The target is a type I restriction modification DNA specificity domain-containing protein. The binder, an antibody Fv, sits against a helix toward the target's C-terminal end and the loops beside it. All binding outcomes here, like the structures, come from computational prediction rather than measurement.

Target sequence: MTRYRFDQIAENSTAKKKPEDSDRERYVGLEHLDPGTLEVTRWGAEVTPKGDKLLMKKGDVLFGRRRAYQKKVGIAPFDGIFSAHGMVLRPKADVVDPMFFPFFISSDMFLDEAIRVSVGSLSPTANWKDLRTLEFDLPSPGKQRELAGILSEAESLKGHYRKLLTTCDDVVKSQFGRRRCAA

Starting design: VH: QVQLVQSGAEVKKPGSSVKVSCKASGGTFRYYYISWVRQAPGQGLEYLGEVSMFSDYKNYNKKFKGRVTITADKSTSTAYMELSSLRSEDTAVYYCARTLLFTSTEGGPFDYWGQGTMVTVSS VL: DVVMTQSPLSLPVTLGQPASISCRSSQSLVEYDGDNYLNWFQQRPGQSPRRLIYKASNRASGVPDRFSGSGSGTDFTLKISRVEAEDVGVYYCMQSFSVRYTFGQGTKLEIK

Predicted starting complex, target first:
């Protein structure tokens, strides 16, 4: 275990652009991030978003810093634009394995600290200036790769389980009457 | 059965570049890296760097700073290593090897190796 | 970089006798949960390396049970309980505690 400041672990990418009509199909808003999963399965805007939006690249970690208690973290599914109310985080690969990094940001270890330092009563917001000085203990890169493998397998199983539950629900709706797919 | 198949032997002149391929097949796991390791004649093993086969992550041994480029074509499960500004000291067998992220029952670093690609640098 | 030092570098052994190879790291390879990020590879003459041991003591699939690994922290050992003719080759340790993997110099095992 080695102790690091958060600004030694992560880069906060602040690059922005003014959205164009073609960006509507590549927009992720905070409403598209779901607690409890890193997978982003919904995106897009009906109208071109107003105001500058964050630039994101496929694989970037998207953090819902506004109302941080909602614990919204996702992995960017493509290159595009992200809500200006969020934060685009990239791993500093010298310290944190890129495959482990999304699991670290979505962990209670990180999120509870982000919530603790949030400011504002109506929309508590985690700001980079307060996050960057937080300290965390990280295992070695070798251990991080092992954990990333285990956690990635668990994340994939959760996706399969959700798909199974959806399929069972569709069968029940199409058959008639209640049938339990899960026992 | 996992296989890593590399491109054939190459003879190169000093100052030129070489690009070696490594195609992975036969596995069921998608979360792995392809690493490159070389062995000069009669010498030990030396790590060059790696590429993720599932993300944009890459890492290079700083000893080869600016001379090595490692890339991946994820759609064909193929990794490439390019070494530029070749010198006679770069004469070696170049291996690719897999690191699987799972460690509970299988996986970990360099669980499977390619057959090796001899690169000879001579005038 | 983590320096890995093997001894001996040359190991002549009589068939059927035990062999022992030592590996020392310049820094600890043990993690908070007791796991050690040290690996052993075998390279038979004219062949690619083959993994024997991962995490210091775990035998890789298909590796005979005459091979065993032990040690923790900075000192590790590969043992062959009864050397067979097919065991001829060079043995390497490698640390995977950091992602800048480094190998020992190799130990050449020969039959007397």
């Amino acid at each position: 275990m080695t102790r690091y400041r958060f600004d030694q672990i992560a880069e906060n990418s602040t690059a922005k652009k003014k959205p164009e009509d073609s960006d509507r199909e590549r927009y992720v808003g905070l409403e598209h991030l779901d607690p409890g999963t890193l997978e982003v399965t919904r995106w897009g805007a009906e109208v071109t978003p107003k105001g500058d939006k964050l630039l994101m690249k496929k694989g970037d970690v998207l953090f819902g810093r506004r109302r941080a208690y909602q614990k919204k973290v996702g992995i960017a599914p493509f290159d595009g634009i992200f809500s200006a109310h969020g934060m685009v985080l990239r791993p500093k690969a010298d310290v944190v394995d890129p495959m482990f990094f999304p699991f670290f940001i979505s962990s209670d270890m990180f999120l509870d600290e982000a919530i603790r330092v949030s400011v504002g009563s109506l929309s508590p917001t985690a700001n980079w200036k307060d996050l960057r000085t937080l300290e965390f203990d990280l295992p070695s890169p070798g251990k991080q790769r092992e954990l990333a493998g285990i956690l990635s397998e668990a994340e994939s199983l959760k996706g399969h389980y959700r798909k199974l539950l959806t399929t069972c629900d569709d069968v029940v709706k199409s058959q008639f009457g209640r049938r339990r797919c899960a026992a | 059965q996992v296989q890593l198949v590399q491109s054939g032997a190459e003879v190169k002149k000093p100052g030129s570049s070489v690009k070696v391929s490594c195609k992975a097949s036969g596995g069921t796991f998608r979360y792995y890296y392809i690493s490159w390791v070389r062995q000069a004649p009669g010498q030990g093993l030396e790590y060059l760097g790696e590429v993720s086969m599932f993300s944009d992550y890459k890492n290079y041994n700083k000893k080869f700073k600016g001379r090595v480029t490692i890339t991946a074509d994820k759609s064909t499960s193929t990794a490439y290593m390019e070494l530029s500004s070749l010198r006679s000291e770069d004469t070696a067998v170049y291996y690719c090897a897999r690191t699987l992220l799972f460690t509970s029952t299988e996986g970990g670093p360099f669980d499977y190796w390619g057959q090796g690609t001899m690169v000879t640098v001579s005038s | 970089d983590v320096v890995m030092t093997q001894s001996p570098l040359s190991l002549p052994v009589t068939l059927g006798q035990p062999a022992s190879i030592s590996c020392r790291s310049s820094q600890s390879l043990v993690e908070y949960d007791g796991d050690n990020y040290l690996n052993w590879f075998q390279q038979r003459p004219g062949q690619s390396p083959r993994r024997l041991i991962y995490k210091a003591s775990n035998r890789a699939s298909g590796v005979p049970d005459r091979f065993s690994g032990s040690g923790s922290g900075t000192d590790f050992t590969l043992k062959i309980s009864r050397v067979e003719a097919e065991d001829v080759g060079v043995y390497y340790c490698m640390q995977s505690f950091s992602v800048r993997y480094t190998f020992g110099q190799g130990t050449k095992l020969e039959i007397k």

H: and L: mark the binder's heavy and light chains, and unprefixed residues are the target's. Numbering is sequential along each chain. At the start, H:Glu50 pairs with Arg145, L:Asp33 and L:Asp35 with Lys143, and L:Lys55 with Glu146.

## Round 1

What does H:T103N/L:D33W do?

It scores far below the starting design. H:Thr103 has no steady contact, whereas L:Asp33 in CDR-L1 forms a salt bridge with Lys143. Replacing that charge with a bulky ring may be the cost, but the mutant cannot be placed reliably, and neither mutation is tested alone.

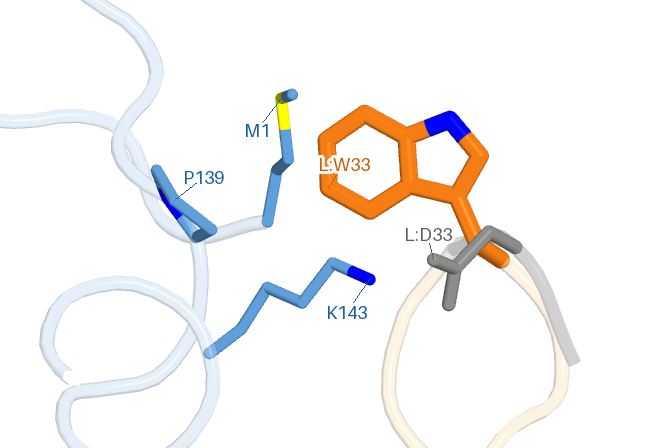
L:D33W with Met1, Pro139 and Lys143, showing the old side chain in gray, the new in orange and target residues in blue. Throughout, dashed lines are the polar contacts of just the one model drawn; the discussion ignores those that don't recur across predictions.

## Round 2

How does H:R30Q/L:Y32L fare?

It is inferior to the start by the score. L:Tyr32 lies against Met1 and Pro139, while the smaller leucine reaches only Met1. Neither side chain at H:30 holds a contact, so the lost packing is the likelier cause.

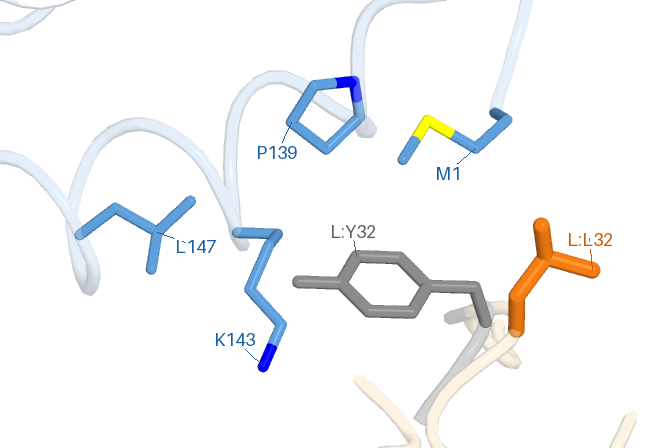
L:Y32L with Met1, Pro139, Lys143 and Leu147.

## Round 3

What follows from H:T99E?

This mutation scores above the start and is carried forward. H:Thr99 in CDR-H3 has no steady partner, but glutamate forms a salt bridge with Arg145, joining H:Glu50. H:Tyr57 loses its hydrogen bond to that arginine, a trade the new charge pair appears to repay.

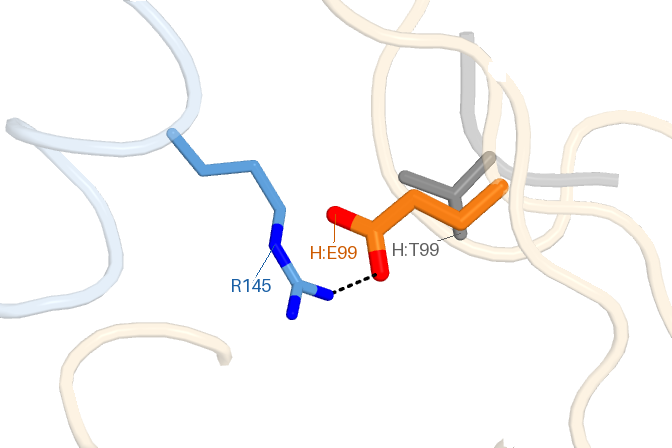
H:T99E with Arg145.

## Round 4

Where does H:Y33F/L:Y37T land?

It scores far below the best design so far. The binder sits differently: H:Tyr33 in CDR-H1 rests on Arg145, but phenylalanine meets Lys58 instead. Threonine gives up L:Tyr37's packing against Gly142 and Lys143 and its hydrogen bonds to Lys143 and Glu146. Either mutation could drive the shift.

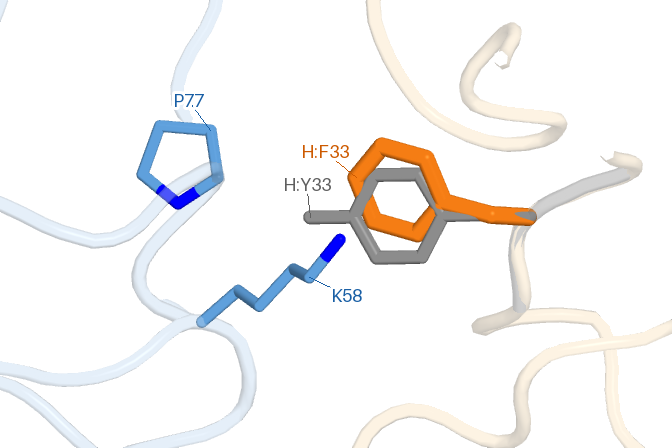
H:Y33F with Lys58 and Pro77, the old binder overlaid on the new pose.

## Round 5

What about H:Y33M/L:S96N?

By the score, it is far inferior to the best design so far. Methionine lies against Met99 instead of Arg145, while L:96 only grazes Gly142 either way. H:Tyr31 loses Met99, and H:Phe102 moves from Glu146 to Glu153. Removing the ring beside Arg145 may unsettle these neighbors.

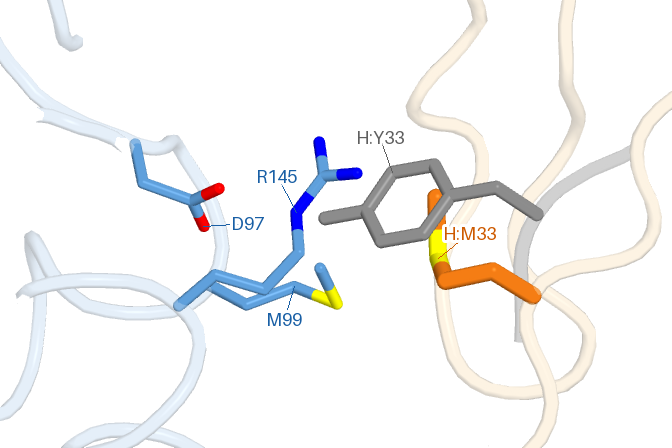
H:Y33M with Asp97, Met99 and Arg145.

## Round 6

How does H:L101I/L:V99R compare?

The pair scores below the best design so far. H:Leu101 spans Met99, Arg145, Ala148 and Gly149, whereas isoleucine, branching nearer the backbone, keeps only Met99 and Gly149. In CDR-L3, arginine retains L:Val99's contact with Pro141 and adds a hydrogen bond to its backbone, but loses Asp94 and brings positive charge against Arg145. Poorer packing and repulsion may both contribute.

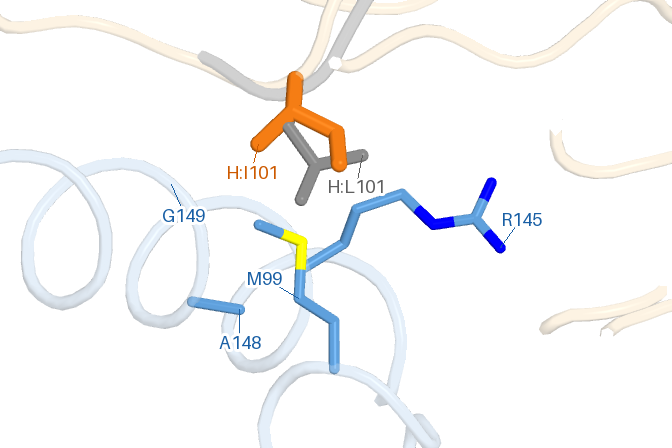
H:L101I with Met99, Arg145, Ala148 and Gly149.

## Round 7

What comes of H:S52L/L:Y37F?

It is superior by the score and becomes the best design so far. Where H:Ser52 in CDR-H2 has no steady contact, leucine settles against nonpolar Pro98 and Met99. L:Phe37 still covers Gly142 and Lys143 without tyrosine's hydrogen bonds. Elsewhere, L:Tyr32 gains Lys143, L:Asp33 nears the like-charged Glu146, H:Tyr31 loses Ser152 and H:Phe54 loses Met99. The leucine's hydrophobic packing plausibly helps, though neither mutation is isolated.

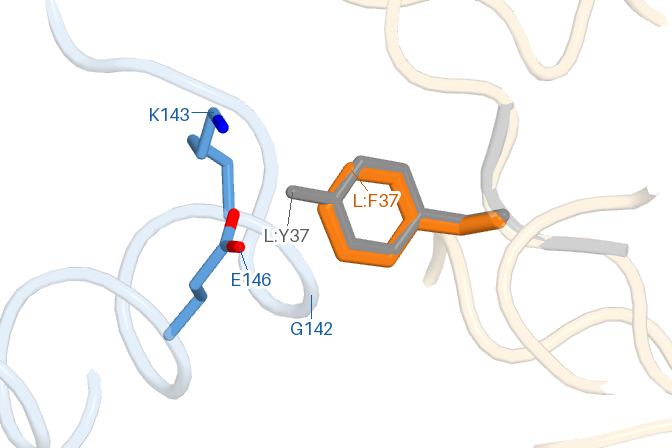
L:Y37F with Gly142, Lys143 and Glu146.

## Round 8

What does H:F102W do?

It scores about level with the best design so far and is not kept. Either ring at this CDR-H3 position leans on Glu146. The larger one finds no new partner, and H:Leu101 loses touch with Ala148.

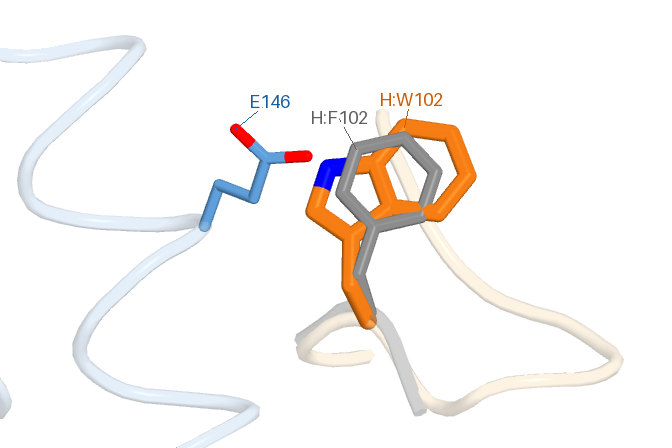
H:F102W with Glu146.

## Round 9

How does H:Y33E/L:S96Q turn out?

This pair scores far below the best design so far. Beforehand, H:Tyr33 hydrogen-bonds to Asp97 and rests on Arg145, while L:Ser96 just brushes Gly142. Glutamate removes the ring and might repel Asp97, but the mutant's placement is too uncertain to show this.

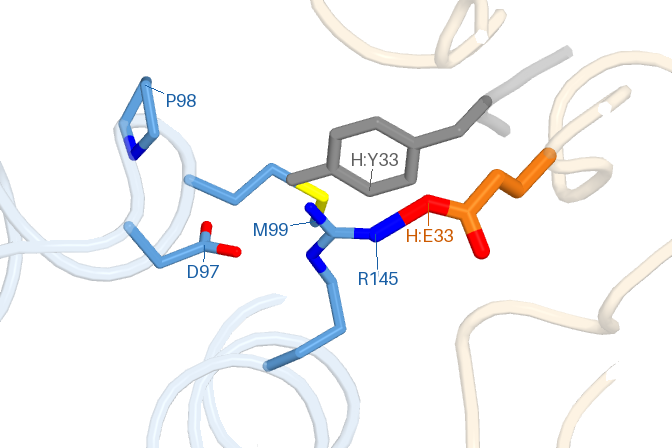
H:Y33E with Asp97, Pro98, Met99 and Arg145.

## Round 10

And H:F102P/L:S96H?

The score is essentially unchanged, so the best design so far stands. Proline touches Glu146 as phenylalanine does, and histidine, like serine, only skims Gly142. H:Thr103 gains contact with Glu153, and L:Asp33 is no longer close to Glu146. Both mutated positions seem tolerant.

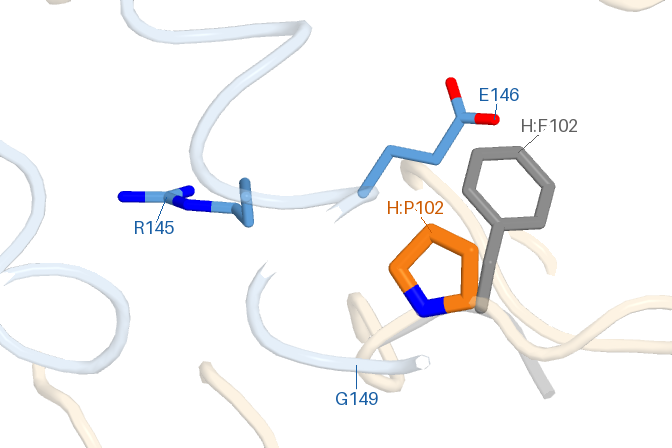
H:F102P with Arg145, Glu146 and Gly149.

## Round 11

What is the effect of H:R30K?

It roughly ties the best design so far and is set aside. The swap preserves positive charge in CDR-H1, and neither side chain steadily contacts the target.

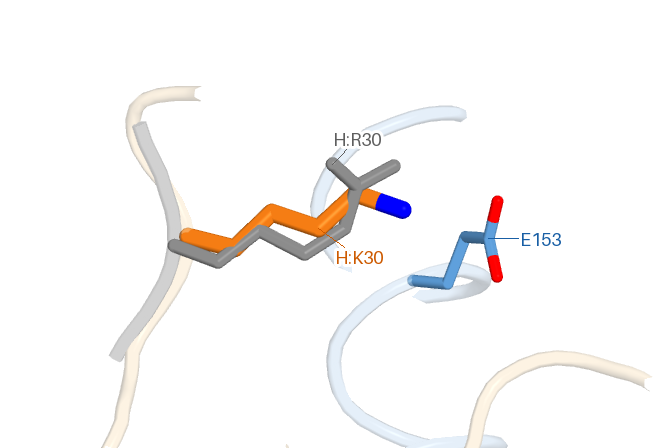
H:R30K with Glu153.

## Round 12

Where does H:S104K stand?

By the score, it is comparable to the best design so far, which stays. H:Ser104 hydrogen-bonds to Glu153 through backbone and side chain, while lysine, despite its complementary charge, makes no lasting contact. Those bonds apparently count for little.

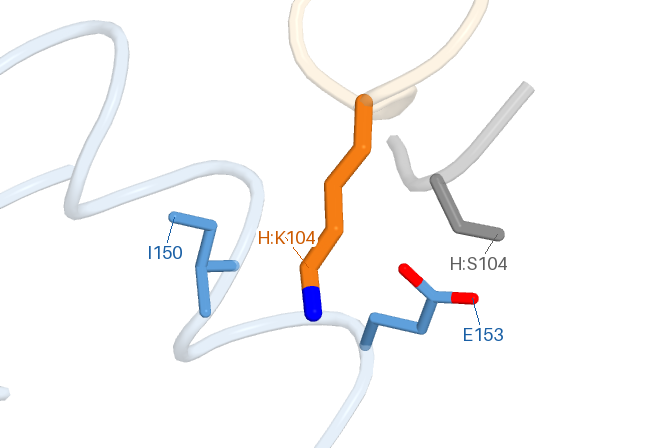
H:S104K with Ile150 and Glu153.

## Round 13

What happens with H:R30K/H:L100D?

It scores above the best design so far, and both mutations are kept. Since H:R30K alone makes little difference, the gain points to H:L100D in CDR-H3, by itself or together with the lysine. Neither position steadily touches the target before or after, so contacts do not explain it.

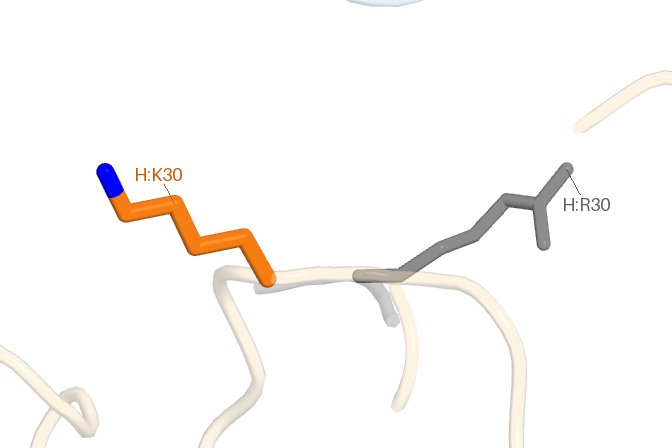
H:R30K, with no target residue near enough to draw.

## Round 14

How does H:Y33M/L:F97L fare?

The result is far inferior by the score to the best design so far. Leucine preserves L:Phe97's packing against Ser140 and its backbone hydrogen bond with Gly142. H:Met33 still touches Arg145 but lacks tyrosine's bond to Asp97. H:Leu52 loses Pro98, H:Tyr57 loses Ala93, H:Leu101 loses Ala148, and L:Lys55 approaches the like-charged Lys143. The missing tyrosine is the likelier cause.

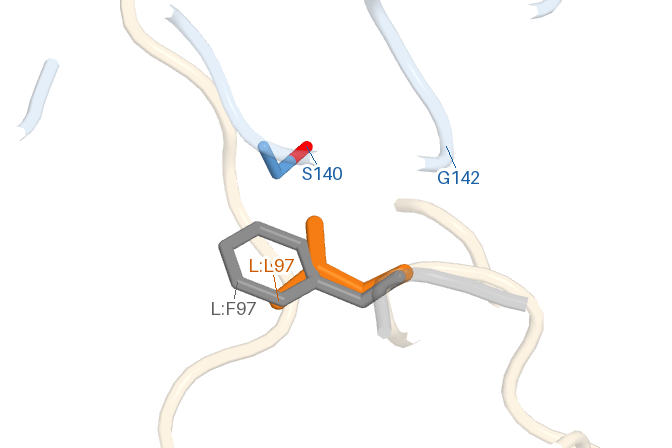
L:F97L with Ser140 and Gly142.

## The resulting design

Which design is best overall?

The one from round 13, which carries H:R30K/H:S52L/H:T99E/H:L100D/L:Y37F. It scores far above the start, and its interface is predicted with confidence.

Final design: VH: QVQLVQSGAEVKKPGSSVKVSCKASGGTFKYYYISWVRQAPGQGLEYLGEVLMFSDYKNYNKKFKGRVTITADKSTSTAYMELSSLRSEDTAVYYCAREDLFTSTEGGPFDYWGQGTMVTVSS VL: DVVMTQSPLSLPVTLGQPASISCRSSQSLVEYDGDNFLNWFQQRPGQSPRRLIYKASNRASGVPDRFSGSGSGTDFTLKISRVEAEDVGVYYCMQSFSVRYTFGQGTKLEIK

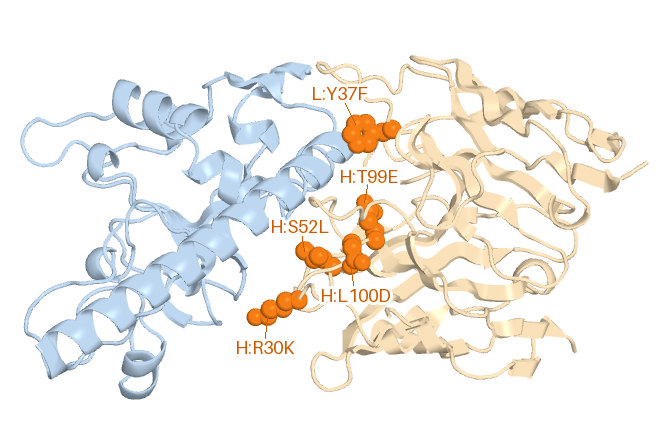
The final complex, with the target pale blue, the binder pale orange and side chains that differ from the start as orange spheres.

What does this target want from a binder?

The predictions favor acidic partners for the helix's basic residues: H:Glu50 and H:Glu99 at Arg145, and L:Asp33 and L:Asp35 at Lys143. Of these, only H:Glu99 is tested alone. They also favor leucines at H:52 and H:101 against Met99 and its surroundings, aromatic rings at L:32 and L:37, and, for unclear reasons, aspartate at H:100.

Tyrosine looks worth keeping at H:33, since every design replacing it scores far lower, although each carries a second mutation. H:102 and H:104 appear more permissive, and the hydroxyl at L:37 seems dispensable. The predictions suggest avoiding positive charge beside Arg145, loss of an acid facing Lys143, and smaller side chains in place of the CDR-L1 rings.